Side-chain swaps in a minibinder against an archaeal histidine kinase

The target was an archaeal histidine kinase, possibly a single domain of it: MASRDEIADLLRLDDERFRARFPSVLDADEYDAGRATRLADGEPAPDDDFGDFDDLDNDRGGIGGRERALIRRIRVLDGSPLGITLTGPAYADNPLVYADRTFRELTGYALDELRGHNLRLLQGEATESEPVATLAAALSAWNRATVTLTNYRADGTTFRNRVSIVPVTDDGGTVVNWIGLQRAVE

The starting binder had 90 residues: GEDPEAIEDAFLASLPDPVDNLDQLKHPYEQNKFIWEGAADRLEEARARGEASEDSADAILLRRLPEPPEIPEGEDPEEFFRRLLERRRR

Structure prediction before any mutation:
């Protein structure tokens, strides 16, 4: 099974390099072969299980070509055990841009309930202070971090979330987005 | 007292390597300032309500993050950041 760092590094590649590398890094149950094929061919995604990618309305949401390409690669990993999120920009308090199906099923939130919000919306009274502080410090320092913390689903039940955050840079090296990788543990 | 140059050095030491352009300095500065001041404001409010804790996420965060350096009164912000970039590159 690929590590979180390996998955994050794959997602940060351009489409061509992602397509070339993922078969050597990912197990067969960690990706969607149909989406991977369409990515290689440059074809638009026909449908997905929750809704059309075009429903994200990049004119209204400010979703640029970089973000759309990242989302396209994230969707190749649909069906994996990791919930994957894309947020940014950091200066706007890291609003959620996209959450994959695994994340939406894990948390019980629909995409339209998540978009535009900082993912602290999953935190509550039972959430531990140290991992929250660790995530905030990593965001400030443009560093990766992995923590485990108590989160709340939409129905108010709790789960232990092992979450990794990874910065995404533009061509100039500026952090413009963050990838989140999440899985329920224990 | 408080030495502005020491605050600047602590901030610069906290940045990931390398820092090659103004945006790679300005954006982490803005992010650090947003996070630090937010935590400081919330902790101050909690103290006023008698609810502050040394173990809260905000208290922990303020111990871990460097204080954002202040732009000196009257200094052009662009000149401030260019000066910091030059110091960081040394």
């Amino acid at each position: 099974m690929a590590s979180r760092d390996e998955i994050a590094d794959l997602l940060r590649l351009d489409d061509e390099r992602f397509r070339a590398r993922f078969p050597s890094v990912l197990d067969a149950d960690e990706y969607d072969a149909g989406r991977a094929t369409r990515l290689a061919d440059g074809e638009p995604a026909p449908d997905d299980d929750f809704g059309d990618f075009d429903d994200l309305d990049n004119d209204r949401g400010g979703i640029g070509g970089r973000e759309r390409a990242l989302i396209r690669r994230i969707r190749v990993l649909d069906g994996s055990p990791l919930g994957i999120t894309l947020t940014g920009p950091a200066y706007a308090d890291n609003p959620l841009v996209y959450a994959d199906r695994t994340f939406r099923e894990l948390t019980g939130y629909a995409l339209d309930e998540l978009r535009g919000h900082n993912l602290r919306l999953l935190q509550g009274e039972a959430t531990e202070s140290e991992p929250v502080a660790t995530l905030a410090a990593a965001l400030s320092a443009w560093n990766r971090a992995t923590v485990t913390l108590t989160n709340y689903r939409a129905d108010g039940t709790t789960f232990r979330n092992r979450v990794s955050i990874v910065p995404v840079t533009d061509d100039g090296g500026t952090v413009v987005n963050w990838i989140g990788l999440q899985r329920a543990v224990e | 007292g408080e030495d502005p140059e020491a605050i600047e050095d602590a901030f610069l030491a906290s940045l990931p390597d390398p820092v090659d352009n103004l945006d790679q300095l300005k954006h982490p500065y803005e992010q650090n300032k947003f996070i630090w001041e937010g935590a400081a404001d919330r902790l101050e409010e909690a103290r006023a309500r008698g609810e502050a804790s040394e173990d809260s996420a905000d208290a922990i965060l303020l111990r871990r993050l460097p204080e954002p350096p202040e732009i000196p009164e009257g200094e052009d912000p662009e000149e401030f950041f260019r000066r910091l970039l030059e110091r960081r590159r040394r």

The site comprised a target helix running from Ser129 to Ala141, the adjoining Trp142, and loops around Tyr91 and Thr174. The binder met it mainly through its second and third helices. Every structure and every effect on binding described here was computed, not measured. Each candidate was made from the best design so far, called the parent.

The first candidate swapped binder histidine 27 to serine and leucine 62 to alanine. His27 had rested against target Thr174, while Leu62 had no lasting target contact. The pair was computed to be unfavorable. No reliable bound arrangement emerged, and either lost histidine packing or a less stable third helix could have been responsible.

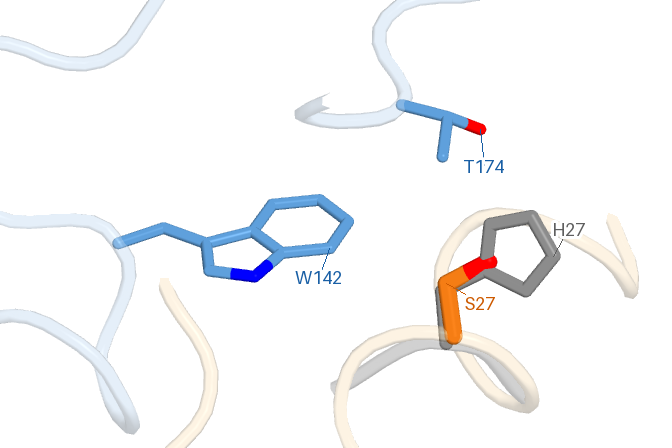
Histidine 27 to serine near target Trp142 and Thr174, with the old side chain gray, the new one orange and target residues blue. The close-ups each come from a single predicted structure, whose polar contacts are dashed; the discussion ignores those that don't recur across predictions.

Next came glutamine 24 to asparagine and proline 28 to glutamine, in the binder's second helix. Gln24 had only grazed target Trp142 and the Gly172 to Thr174 loop, and Pro28 had leaned on Trp142. This candidate was computed to be favorable and became the parent. Asn24 hydrogen-bonded to target Thr174 and the Gly172 backbone, while Gln28 kept the tryptophan contact and bonded to the Ser140 backbone. Binder Gln31 also gained bonds to Trp142 and the Ser140 backbone. Amides pair well with exposed backbone, which probably helped, though neither swap was tested alone.

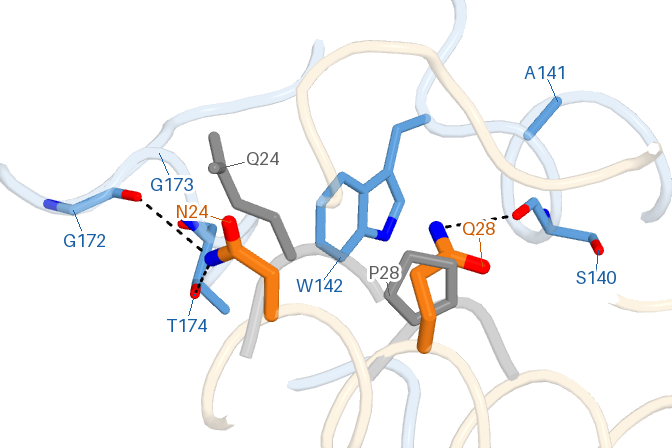
Glutamine 24 to asparagine and proline 28 to glutamine, with target Ser140, Trp142, Gly172 and Thr174.

In the third helix, isoleucine 60 to tyrosine replaced a side chain lying against target Ser129 and Ala133. The computed effect was strongly unfavorable. The binder could no longer be placed with confidence, perhaps because the ring was too bulky to fit between the helices.

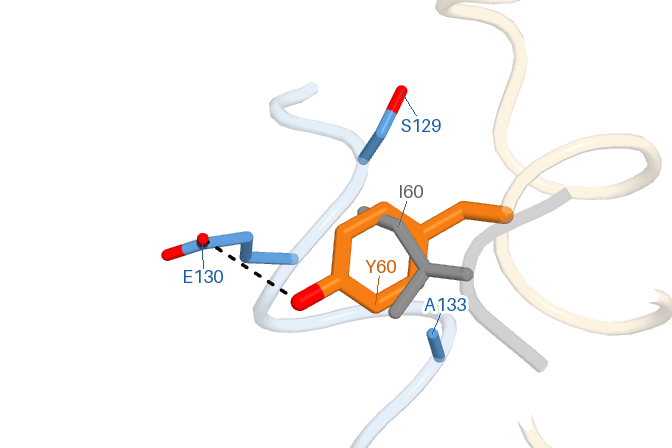
Isoleucine 60 to tyrosine beside target Ser129, Glu130 and Ala133.

Proline 18 to glutamine altered a binder loop residue that had no consistent contact with the target. It was computed to be favorable and was carried forward. Gln18 reached target Trp142 and hydrogen-bonded to the Gly173 backbone, suggesting that the longer side chain usefully extended the interface.

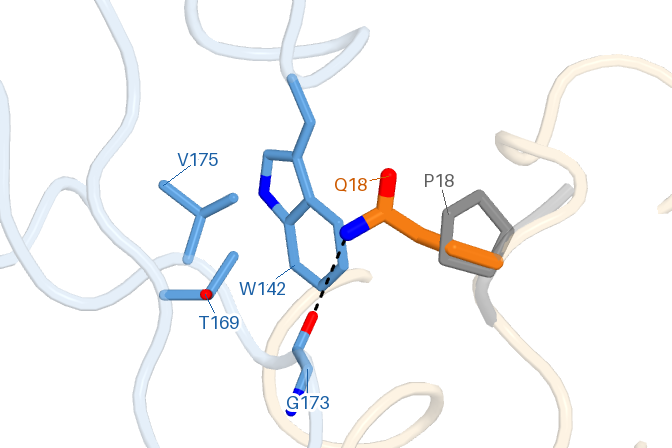
Proline 18 to glutamine near target Trp142, Gly173 and Val175.

Isoleucine 35 to arginine was paired with serine 56 to histidine. Ile35, in the second helix, had sat against target Leu139 and Ser140, and loop residue Ser56 had brushed Ser129. Together they were computed to be strongly unfavorable, and no dependable complex was modelled. Putting a charge into a nonpolar packing position was a plausible cause, although the histidine may have contributed.

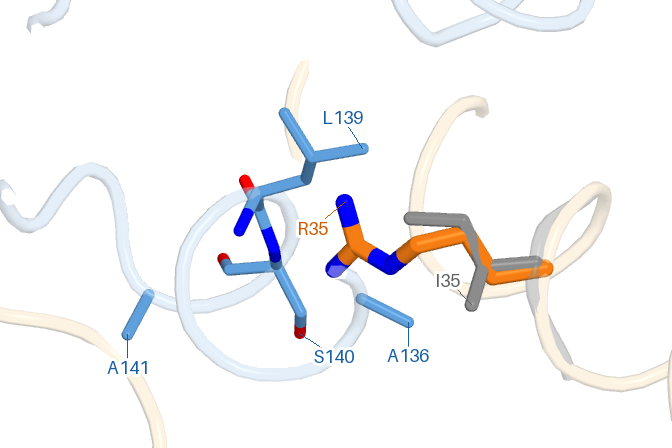
Isoleucine 35 to arginine, overlaid on the parent's pose, near target Ala136, Leu139 and Ser140.

Another candidate combined serine 14 to alanine with glutamine 31 to serine. Ser14, in the first helix, had no steady partner on the target. Gln31 had touched target Ala90, Tyr91 and Trp142, hydrogen-bonding to that tryptophan and to the Leu139 and Ser140 backbone. The result was computed to be favorable, so both swaps joined the parent. Yet Ser31 only skimmed the target, Ala14 gained no contact, and binder Asn32 lost its packing against Ser140. The contacts did not explain this gain.

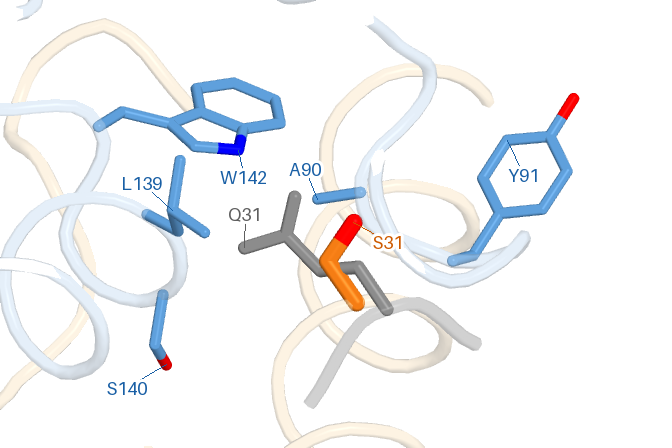
Glutamine 31 to serine among target Ala90, Tyr91, Ser140 and Trp142.

Glutamate 30 to asparagine and phenylalanine 34 to glutamate followed, both in the second helix. Glu30 had lightly touched target Tyr91, and Phe34 had covered Tyr91 and Asp93. The computed outcome was roughly neutral, and the parent stayed. Asn30 remained peripheral, while Glu34 kept the packing despite bringing a negative charge near Asp93. Binder Ser31 gained contact with target Ala90 and Asn24 lost its Gly172 bond, so gains and losses may have cancelled.

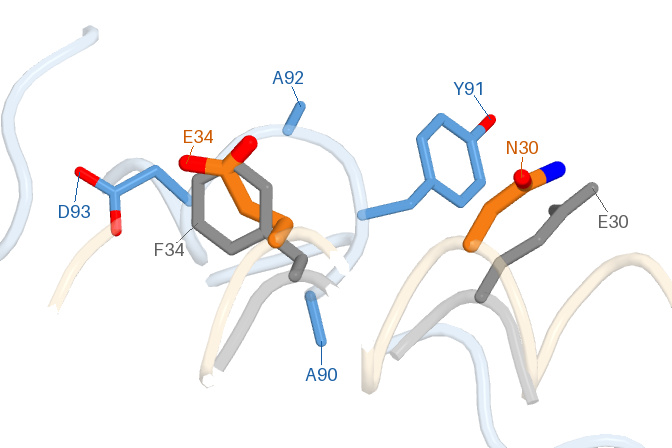
Phenylalanine 34 to glutamate and glutamate 30 to asparagine beside target Tyr91 and Asp93.

Glutamine 18 to tyrosine came with asparagine 24 to glycine. In this parent, Gln18 lay against target Trp142, and Asn24 bonded to Gly172 and Thr174. The combination was computed to be highly unfavorable. Tyr18 contacted Trp142 and Val175 and bonded to the Trp142 backbone, but Gly24 lost the asparagine's bonds, and binder Pro16 and Leu65 lost packing. Those losses, with glycine's tendency to loosen helices, probably outweighed the additions.

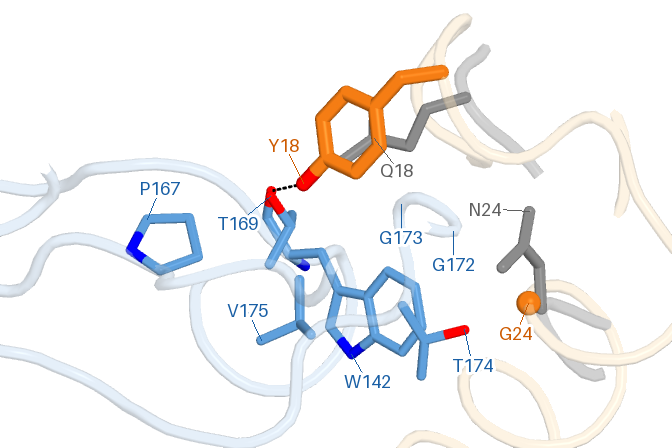
Glutamine 18 to tyrosine and asparagine 24 to glycine, with target Trp142, Gly172, Thr174 and Val175.

Isoleucine 60 to alanine and arginine 64 to methionine changed adjacent turns of the third helix. Ile60 had contacted target Ser129, Glu130 and Ala133, while Arg64 had formed a salt bridge with Glu130 and a hydrogen bond to Thr134. Their joint effect was computed to be very unfavorable. Ala60 scarcely reached Ala133, and Met64 settled against Ala133 and Ala137, apparently a poor trade for the lost packing and charge pairing.

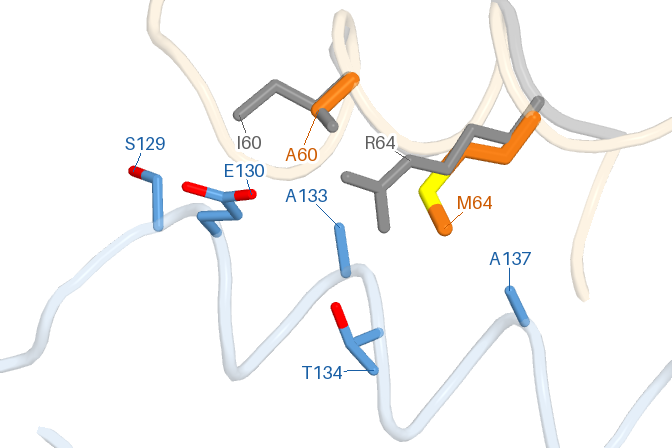
Arginine 64 to methionine and isoleucine 60 to alanine, facing target Glu130, Ala133, Thr134 and Ala137.

Arginine 64 to phenylalanine then changed only the binder's partner for target Glu130 and Thr134. It was computed to be unfavorable. Phe64 found no stable contact, and binder Leu65 came away from target Ala137 and Ser140. With the methionine result, this suggested that the polar patch was better served by arginine than by a hydrophobic group.

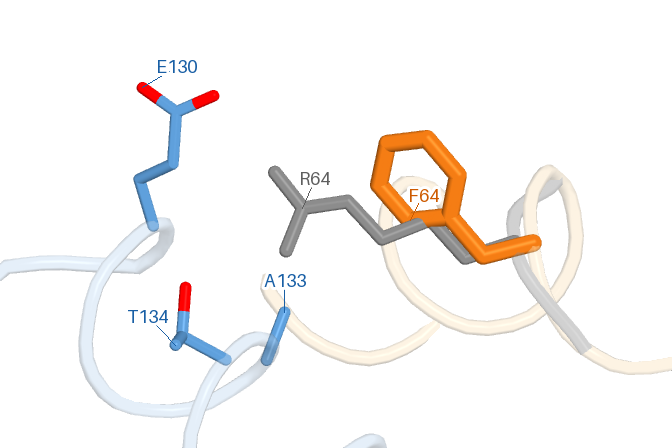
Arginine 64 to phenylalanine near target Glu130, Ala133 and Thr134.

Aspartate 55 to asparagine removed the charge from a binder loop residue whose backbone hydrogen-bonded to target Ser129. Computed binding was essentially unchanged, and the swap was not kept. The bond persisted, presumably because it did not rely on the side chain.

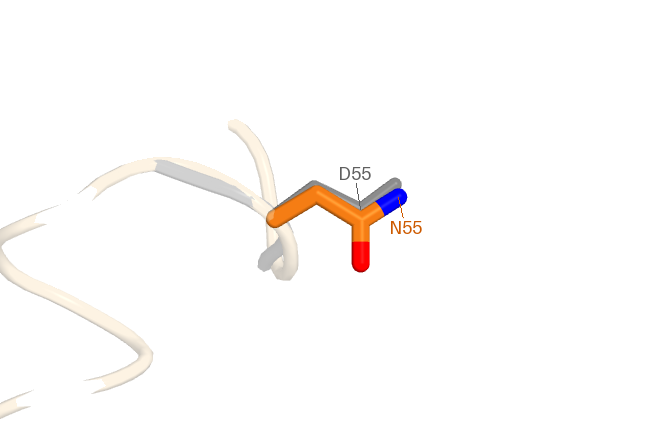
Aspartate 55 to asparagine, with no target residue near enough to be drawn.

Alanine 57 to isoleucine was tried with isoleucine 60 to valine. Ala57, in the third helix, had nestled against target Ser129 and Val132 with a backbone bond to Ser129, and Ile60 had spanned Ser129, Glu130 and Ala133. The computation rated the pair unfavorable. Ile57 kept the alanine's contacts, but Val60 no longer reached Glu130. Packing shifted elsewhere too, with binder Ile35 and Leu65 leaving target Ser140, so the binder may have seated differently.

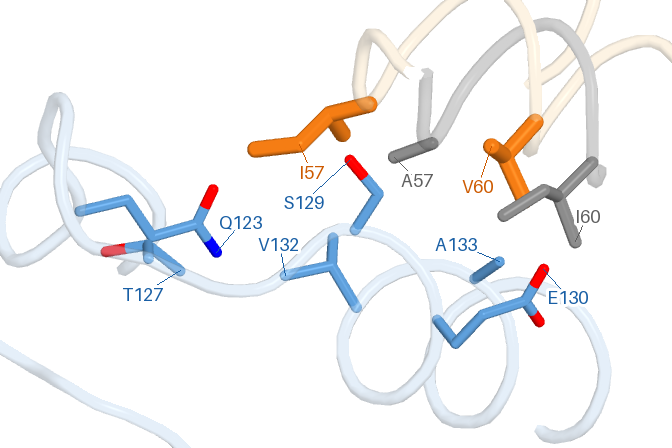
Alanine 57 to isoleucine and isoleucine 60 to valine against target Ser129, Glu130, Val132 and Ala133.

Asparagine 21 to arginine and serine 56 to aspartate changed binder loop residues that had just grazed target Gly172 and Ser129, respectively. This candidate was computed to be unfavorable. Arg21 lay against Gly172 and bonded to its backbone, and Asp56 stayed marginal. Binder Asn24, however, traded its Thr174 hydrogen bond for simple packing, one possible source of the cost.

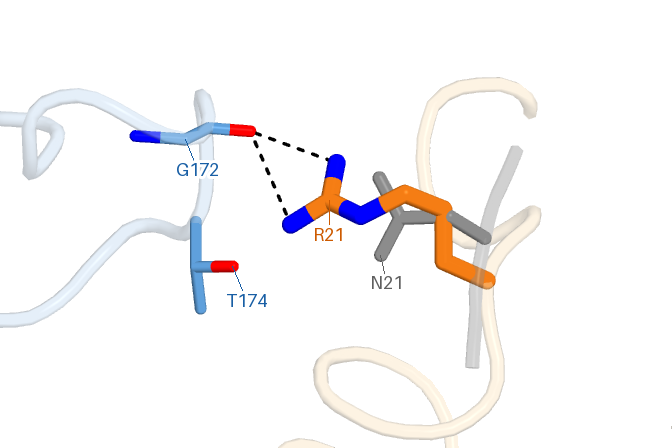
Asparagine 21 to arginine near target Gly172 and Thr174.

Glutamine 18 to methionine was combined with glutamate 30 to aspartate. Gln18 had rested on target Trp142, and Glu30 had hardly reached Tyr91. The computed result was unfavorable. Met18 retained the tryptophan contact and Asp30 packed against Tyr91, so the contacts offered no clear reason.

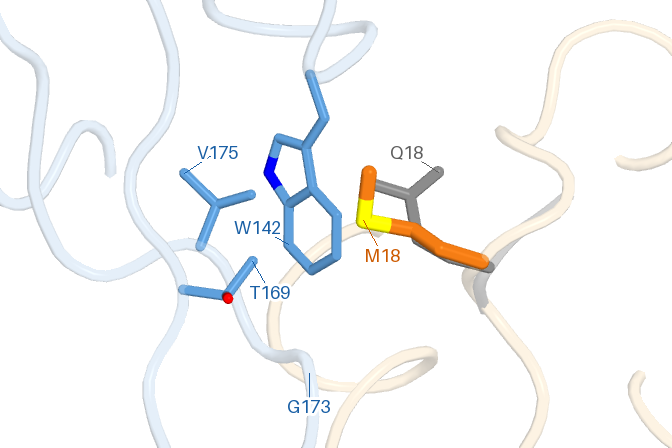
Glutamine 18 to methionine beside target Trp142, Gly173 and Val175.

Proline 16 to serine accompanied alanine 57 to serine. Loop residue Pro16 had lain against target Ala141 and Trp142, and Ala57 against Ser129 and Val132. These swaps were computed to be unfavorable. Ser57 preserved the alanine's contacts, but Ser16 lost Ala141 and binder Gln18 left Trp142, although Gln28 gained a bond to the Ala141 backbone. The rigid proline may have been holding the loop in place.

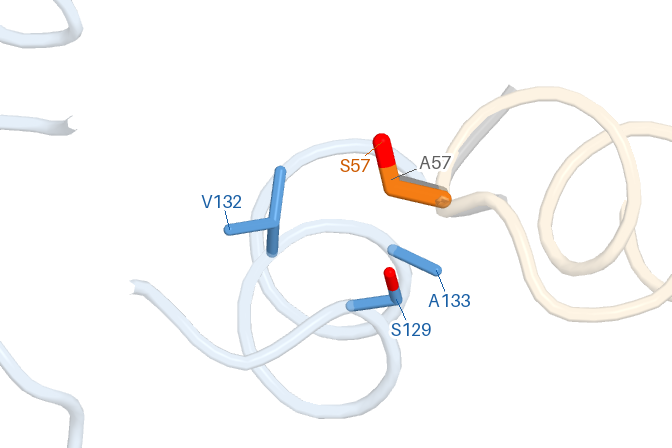
Alanine 57 to serine next to target Ser129, Val132 and Ala133.

The best design overall was the sixth candidate, carrying Ala14, Gln18, Asn24, Gln28 and Ser31. It was computed to be far more favorable than the start, with a confidently predicted interface: GEDPEAIEDAFLAALPDQVDNLDNLKHQYESNKFIWEGAADRLEEARARGEASEDSADAILLRRLPEPPEIPEGEDPEEFFRRLLERRRR

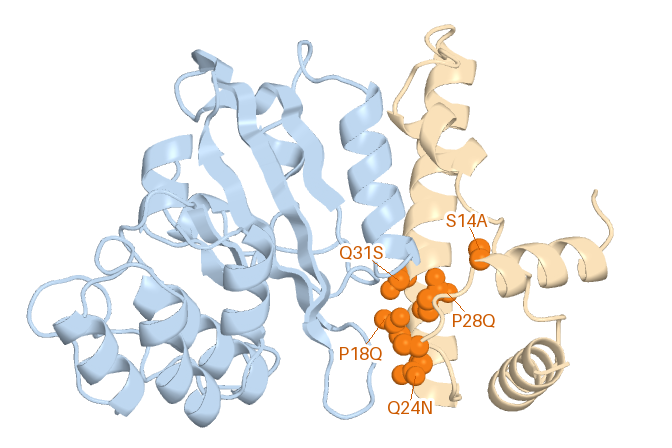
The whole final complex, with the target pale blue, the binder pale orange and side chains that differ from the start as orange spheres.

Around target Trp142 and the Gly172 to Thr174 loop, the predictions favored amides at binder positions 18, 24 and 28, able to lie against the ring or hydrogen-bond to nearby backbone, with Pro16 and His27 retained. Along the target helix, they favored a small Ala57, branched nonpolar Ile35 and Ile60, and a positive Arg64 facing Glu130 and Thr134. Binder Leu61 and Leu65 also packed there but were never varied. Positions 31, 34 and 55 appeared more tolerant.

The predictions argued against tyrosine at binder position 60 and a hydrophobic residue at 64. Less certainly, since these swaps came in pairs, they also disfavored shrinking 60, charging 35 or putting glycine at 24. Added contacts alone were an unreliable guide to better predicted binding.